The surface covered by this nanobody lies on a DUF2255 family protein from an unclassified Chloroflexota bacterium. It combines a short stretch of strand with neighboring loops and helical segments, and it presents aromatic side chains, small polar residues and several charged groups, most of them positive. Every structure and every judgment of binding that follows comes from computation, not from experiment.

The target sequence is: MSFPPATLALLDRTAEVDIETRSAKGAAHRVPIWVVVDGEDVFVRTYRGDKSRWYRELRAAPGALVAGSKRIGVRAVPATDRESIRRTSDAYRAKYAKSGSLNSMLRQAVLDTTLRLEPA

The starting nanobody, numbered sequentially along its chain rather than by an antibody scheme, is: QVQLVETGGGLVQPGGSLRLSCTASGFTFDFYNMNWVRQAPGKGLEWLSGILDDGSETQYADSVKGRFTISRDNAKNTLYLQMNSLQPDDTAVYFCAKPKHDTVPSFGSVHGGIWGQGTQVTVSS

In silico complex, binder last:
Amino acid sequence: MSFPPATLALLDRTAEVDIETRSAKGAAHRVPIWVVVDGEDVFVRTYRGDKSRWYRELRAAPGALVAGSKRIGVRAVPATDRESIRRTSDAYRAKYAKSGSLNSMLRQAVLDTTLRLEPA
Amino acid sequence: QVQLVETGGGLVQPGGSLRLSCTASGFTFDFYNMNWVRQAPGKGLEWLSGILDDGSETQYADSVKGRFTISRDNAKNTLYLQMNSLQPDDTAVYFCAKPKHDTVPSFGSVHGGIWGQGTQVTVSS
Repeated sequence: MSFPPATLALLDRTAEVDIETRSAKGAAHRVPIWVVVDGEDVFVRTYRGDKSRWYRELRAAPGALVAGSKRIGVRAVPATDRESIRRTSDAYRAKYAKSGSLNSMLRQAVLDTTLRLEPA
Repeated sequence: QVQLVETGGGLVQPGGSLRLSCTASGFTFDFYNMNWVRQAPGKGLEWLSGILDDGSETQYADSVKGRFTISRDNAKNTLYLQMNSLQPDDTAVYFCAKPKHDTVPSFGSVHGGIWGQGTQVTVSS
């Protein structure tokens, strides 16, 4: 249950990856998010918590990442253990070091929104 | 219907100050990071400053850092730009900008967003 190496590389080099989710009634929702890769693992976080429609919908049902022309089916697993949170924060620091908004993803208040994405 | 209305522009002498306001309606204002951009005569849009939805972080272009201050009052659905030490090359139409999406924390996209009508700032002796 791991992503192909080429998929990991694509996600790692794509600054804003679209996430596609669906409401309970099936309506699609597609928005950019920040995706990070550490080793073979793919992590995401929301700086908006439960205000984020994509976050709520992805926790309820599988979705997809869209990067360039590639569509990658994913499911979300909560990753709120201390090590997953640390790995995710370190990966955000590495990938988005030049963004003035990086700190919004590192705040204590959002750490428990950390999700690991797995192939679905 | 999304509306952004900028006010507070005008004619000011070099070294002067102005405070711009942007009143927002038709969307949930505190869901969105907000930005100020400007367009000088014959030039493209220049991103100036951004502020997070809750006001907890701000970012500035180097050209205005230390002179301009962005702020917001979410209870009044209003975005502000305090501009100090104005110089002739600050002459431009100033726009408040709402990003299309609320899901990434990044500032400063001049594409795909909603703009107000703008307010003219002229710095001239």

In the starting model, binder residues 101 to 107 of CDR3 lie across the site, while CDR1 and CDR2 reach target residues including R48 and R107. Each candidate is made from the working design, the best one so far, and is compared with it.

The first candidate changes H to L at position 101 in CDR3, where the histidine rests against target P32. Following this change, the complex is predicted to be less stable. The variant cannot be placed reliably on the target, so its contacts offer no explanation. The working design keeps H101.

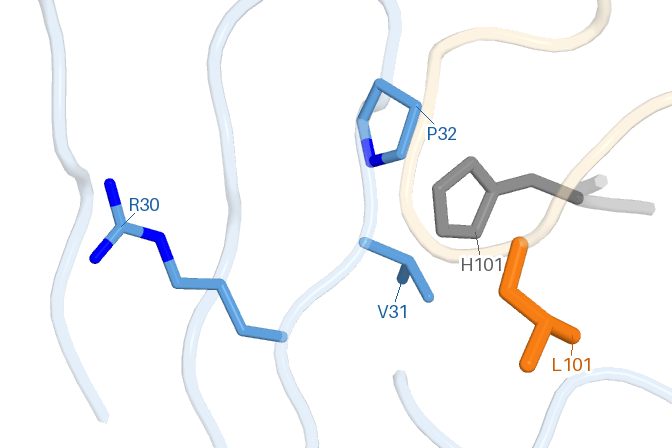
H to L at position 101, overlaid on the earlier pose near target R30, V31 and P32, with the old side chain gray, the new one orange and target residues blue. These views use one predicted model apiece and draw its polar contacts as dashes; the text counts only contacts that most of the models share.

The next candidate changes P to L at position 105 in CDR3. The proline nestles among target W34, Y47, S101 and M105, and its backbone hydrogen-bonds to S101. With leucine, the nanobody likely ranks below the working design as a binder. No dependable pose emerges, but since leucine is also nonpolar, the result suggests that proline's shape or rigidity matters.

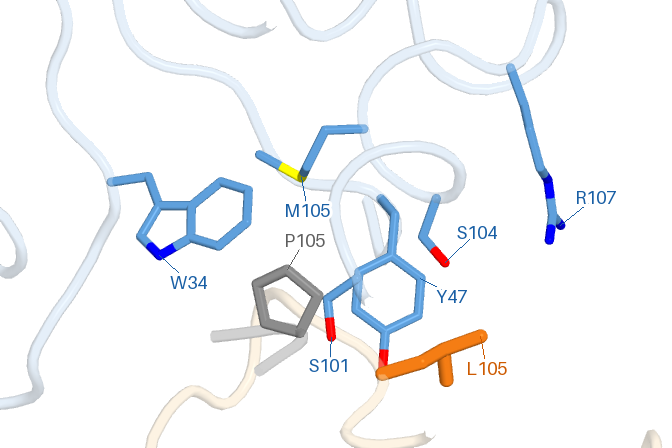
P to L at position 105, among target W34, Y47, S101 and M105.

Another candidate replaces the same proline, in the same surroundings, by changing P to G at position 105. The modelled complex shows greatly impaired binding, and its geometry is uncertain. Glycine removes the ring's packing surface and frees a backbone that proline restrains, and either could be costly. P105 stays.

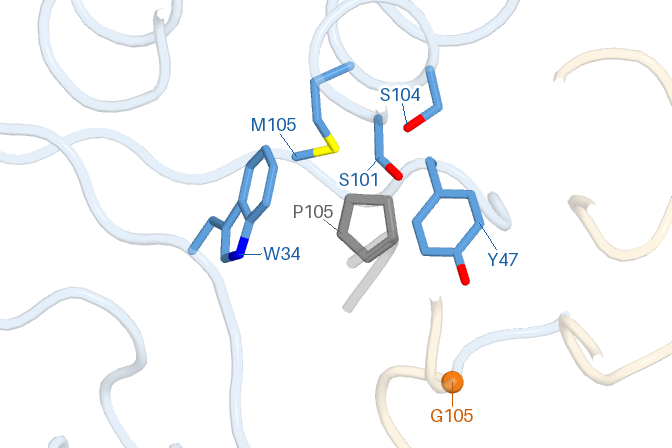
P to G at position 105, overlaid on the earlier pose beside target W34, Y47 and M105.

In CDR2, a change of D to F at position 53 replaces an aspartate that forms a salt bridge with target R48. The resulting complex is predicted to be far more stable. The phenylalanine lies against target Y47 and R48, and binder L52 gains contact with target S104. Arginine offers a flat face and a hydrocarbon stem as well as a charge, so a ring that covers both it and a tyrosine may be worth more than the ion pair. This candidate becomes the working design.

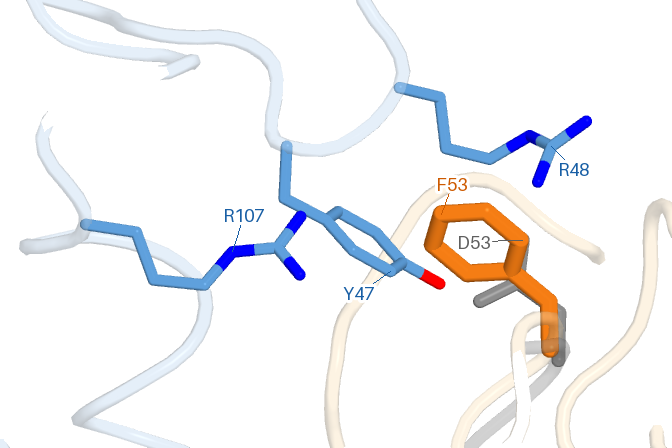
D to F at position 53, with target Y47, R48 and R107.

The next change is T to F at position 103 in CDR3. The threonine touches target V31 and W54 and hydrogen-bonds to the backbone of target P32. This candidate likely ranks far below the working design as a binder and is set aside. Its placement is unresolved, though phenylalanine lacks the hydroxyl for that bond and may be too large for the space.

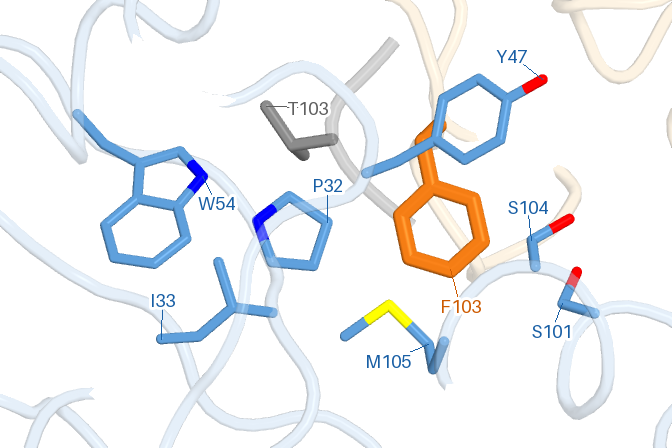
T to F at position 103, near target P32, I33, Y47 and W54.

A change of S to I at position 106 replaces a CDR3 serine that hydrogen-bonds to target E16. Predicted binding is severely impaired. The isoleucine contacts target E16 and W34, while binder V104 loses touch with E16 and binder F31 reaches target K51. Giving a carboxylate a nonpolar neighbor in place of a hydrogen-bond donor probably costs more than the new packing returns, and S106 is retained.

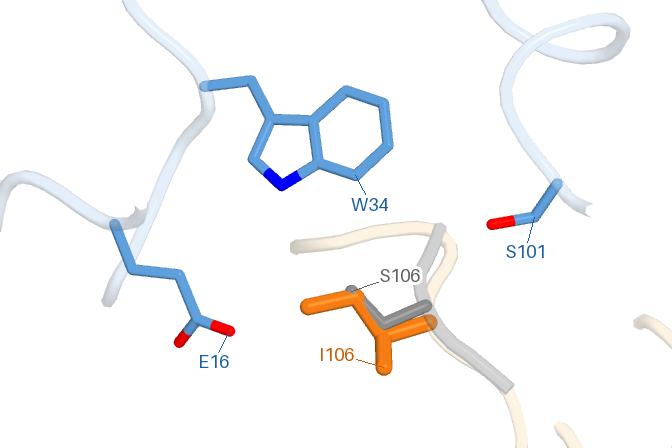
S to I at position 106, with target E16, W34 and S101.

One candidate pairs L to N at position 52 with P to A at position 105. The CDR2 leucine lies against target Y47 and S104, and the proline sits by target W34, Y47, S101 and M105. The complex is computed to be much less stable, with no trustworthy pose. Both changes reduce nonpolar surface near target Y47, but their effects cannot be separated. Neither is kept.

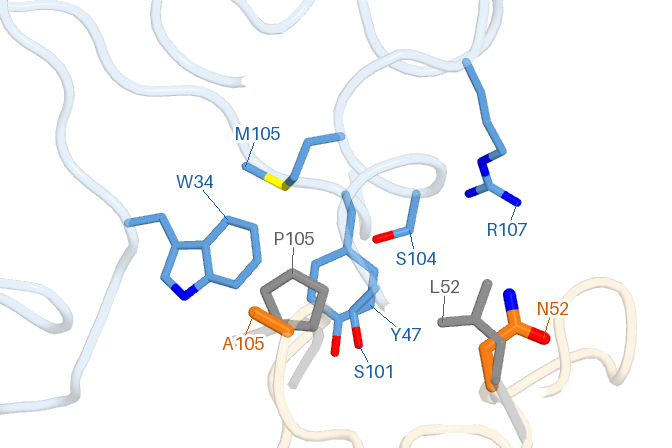
L to N at position 52 and P to A at position 105, overlaid on the earlier pose near target W34, Y47, S104 and M105.

A single change, L to F at position 52, again replaces the leucine touching target Y47 and S104. The nanobody is expected to rank below the working design. The ring contacts target S101 and S104 but not Y47, which suggests that leucine fits better beside the tyrosine. L52 remains.

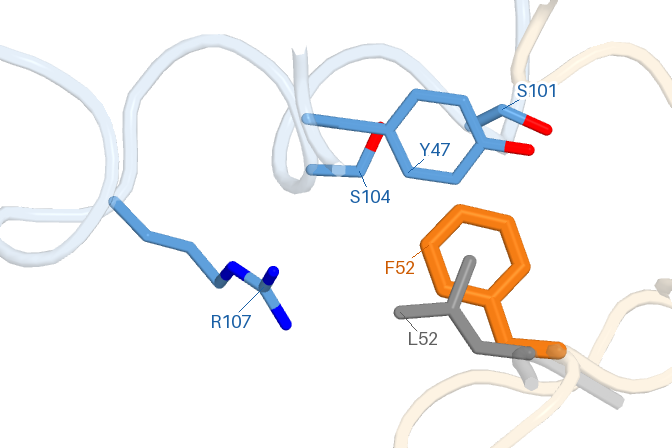
L to F at position 52, with target Y47, S101 and S104.

Further along CDR2, Q to Y at position 59 replaces a glutamine resting on target G100. The modelled complex shows impaired binding. The tyrosine touches target G100 and S101 and hydrogen-bonds to the backbone of target S104. Binder N33 also gains contact with target Y47, and binder L52 and E57 with target R107. These additions do not explain the decline, and they show that a busier interface need not rank higher. Q59 stays.

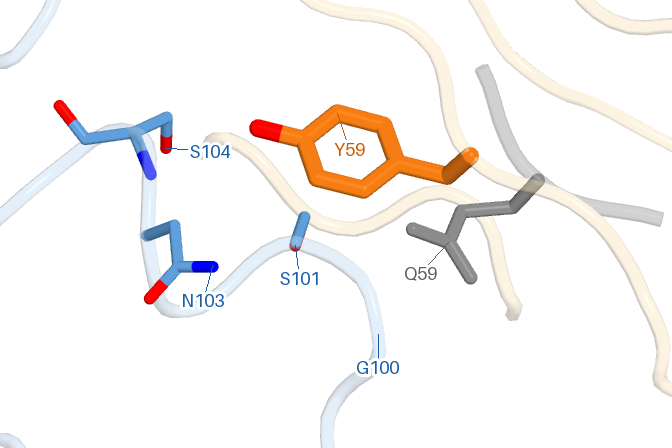
Q to Y at position 59, with target G100, S101, N103 and S104.

The next candidate combines V to R at position 104 with F to S at position 107, both in CDR3. The valine is surrounded by target E16, P32, I33 and W34, with a backbone hydrogen bond to target Y47, while the phenylalanine covers target G100 and S101. The complex is predicted to be far less stable, and its arrangement is unclear. Arginine may crowd the valine's niche, or serine may give up useful packing, or both. The pair is dropped.

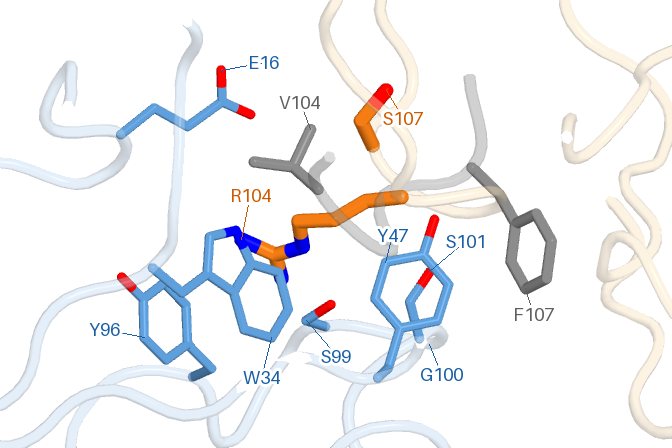
V to R at position 104 and F to S at position 107, overlaid on the earlier pose near target E16, W34, Y47, G100 and S101.

Another pair is F to D at position 31 in CDR1 and S to E at position 56 in CDR2. The phenylalanine leans on target R48 and bonds to it through the backbone, and the serine hydrogen-bonds to target R107. With these changes, the nanobody likely ranks above the working design as a binder. Binder D31 keeps the backbone bond and forms salt bridges with target R48 and K51, whereas binder E56 only grazes R107. The salt bridges are a plausible source of the gain, although neither change is tested alone. Both enter the working design.

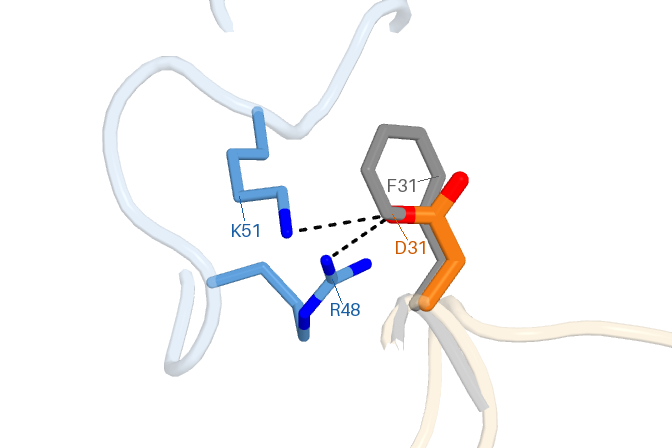
F to D at position 31, with target R48 and K51.

Back in CDR3, P to V at position 105 accompanies F to E at position 107. The proline contacts target W34, Y47, S101 and M105, and the phenylalanine target G100 and S101. Computed binding is greatly impaired, and the model settles on no clear pose. Loss of the proline's restraint, of the aromatic cover, or of both may be responsible. Neither change is adopted.

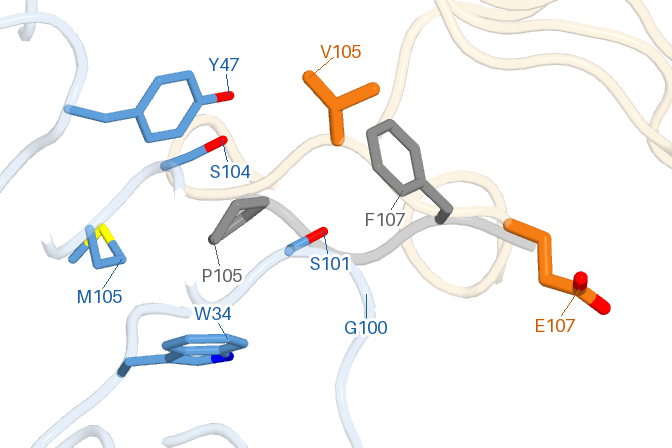
P to V at position 105 and F to E at position 107, near target W34, Y47, G100 and S101.

The following candidate changes N to I at position 33 in CDR1 and V to W at position 104. The asparagine hydrogen-bonds to target Y47, as does the backbone of the valine, whose side chain meets target E16, P32, I33 and W34. The complex is expected to be much less stable, and its contacts cannot be assigned with confidence. Isoleucine has no side-chain hydrogen-bonding group and tryptophan may overfill the niche, so either could contribute. Both are discarded.

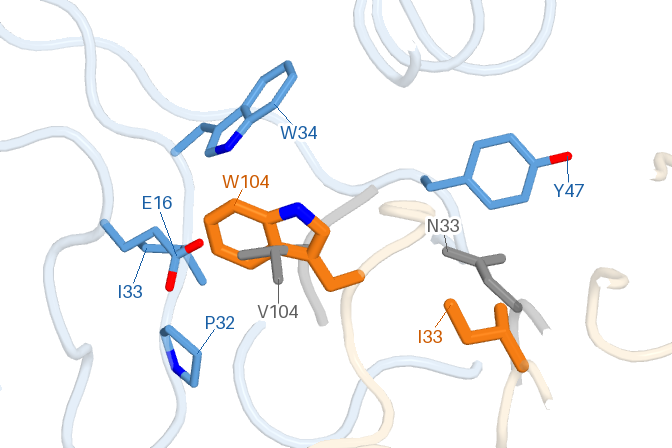
N to I at position 33 and V to W at position 104, with target E16, P32, I33, W34 and Y47.

A change of T to W at position 103 replaces the threonine that touches target V31 and W54 and bonds to the backbone of target P32. This candidate likely ranks far below the working design, and it has no reliable pose. Like phenylalanine, tryptophan adds bulk and removes the hydroxyl, so the two results cannot distinguish crowding from a lost bond. T103 is retained.

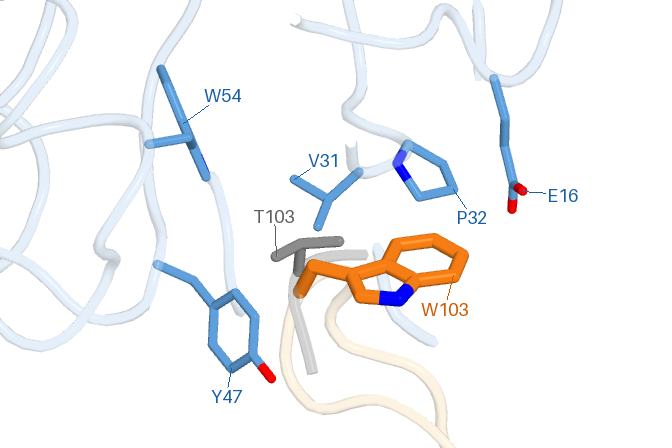
T to W at position 103, near target V31, P32, Y47 and W54.

In CDR2, E to D at position 57 shortens a glutamate that only brushes target S101 and N103. The modelled complex shows improved binding. The aspartate sits against target S101 and hydrogen-bonds to it. Elsewhere, binder S106 gains a hydrogen bond to target W34, and binder D102 loses its salt bridge with target R48. Because the charge is unchanged, better placement of the carboxylate is the likely reason. The change is carried forward.

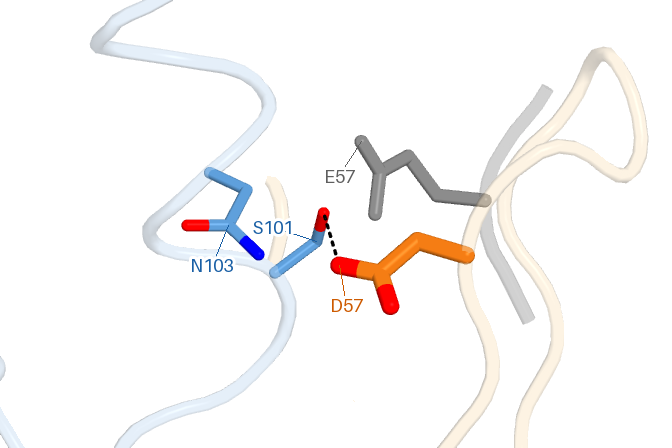
E to D at position 57, with target S101 and N103.

A change of F to Q at position 107 replaces the ring lying over target G100 and S101. The complex is predicted to be far less stable. The glutamine makes a backbone hydrogen bond to target S101, but binder D57 loses its hold on that serine and binder P105 its backbone bond to it. Added contacts from binder D31 and D102 to target R48 apparently do not compensate. The ring may help organize the interface around target S101, and F107 is kept.

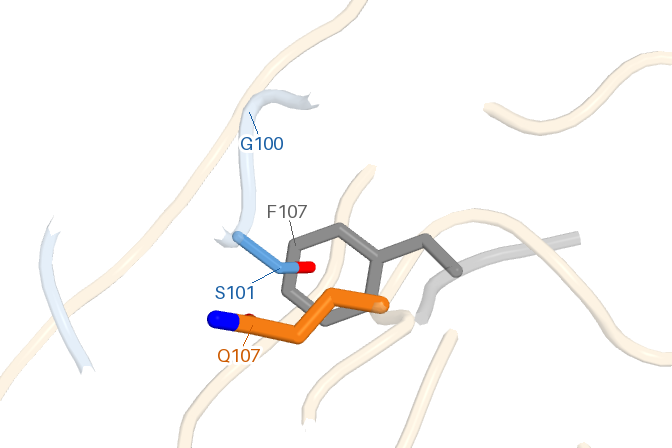
F to Q at position 107, with target G100 and S101.

The best design overall carries F to D at position 31, D to F at position 53, S to E at position 56 and E to D at position 57. It is predicted to bind far better than the starting nanobody, and its interface is modelled with confidence.

Its sequence is: QVQLVETGGGLVQPGGSLRLSCTASGFTFDDYNMNWVRQAPGKGLEWLSGILFDGEDTQYADSVKGRFTISRDNAKNTLYLQMNSLQPDDTAVYFCAKPKHDTVPSFGSVHGGIWGQGTQVTVSS

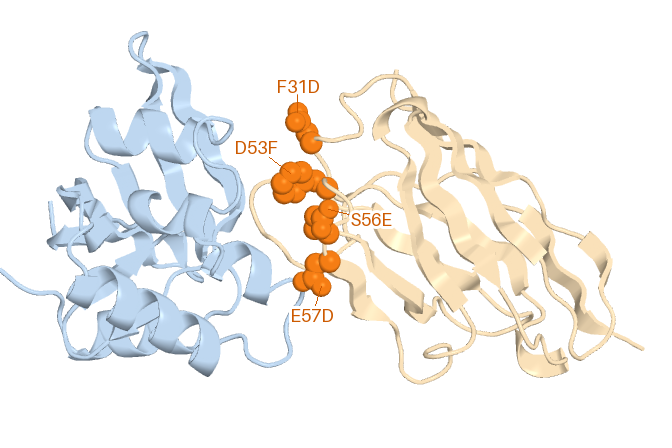
The whole final complex, with the target pale blue, the binder pale orange and side chains that differ from the start as orange spheres.

Against this target, the predictions favor a compact, closely fitted CDR3. Binder T103 supplies a small side chain and a hydroxyl for the backbone of target P32. Binder V104 and P105 provide modest nonpolar shapes around target W34 and Y47, although valine is tested only in paired changes. Binder S106 hydrogen-bonds to target E16 and W34, binder F107 lays a ring over target G100 and S101, and histidine is preferred to leucine at binder position 101.

Around that loop, the predictions favor an aromatic ring at binder position 53 against target Y47 and R48, leucine at 52 beside the same tyrosine, and a short acid at 57 facing target S101. An acid at binder position 31, near target R48 and K51, probably helps too. They disfavor large aromatics at binder position 103, replacement of the proline at 105, isoleucine at 106, polar residues at 107 and the larger rings tried at 52 and 59, even where a change adds contacts.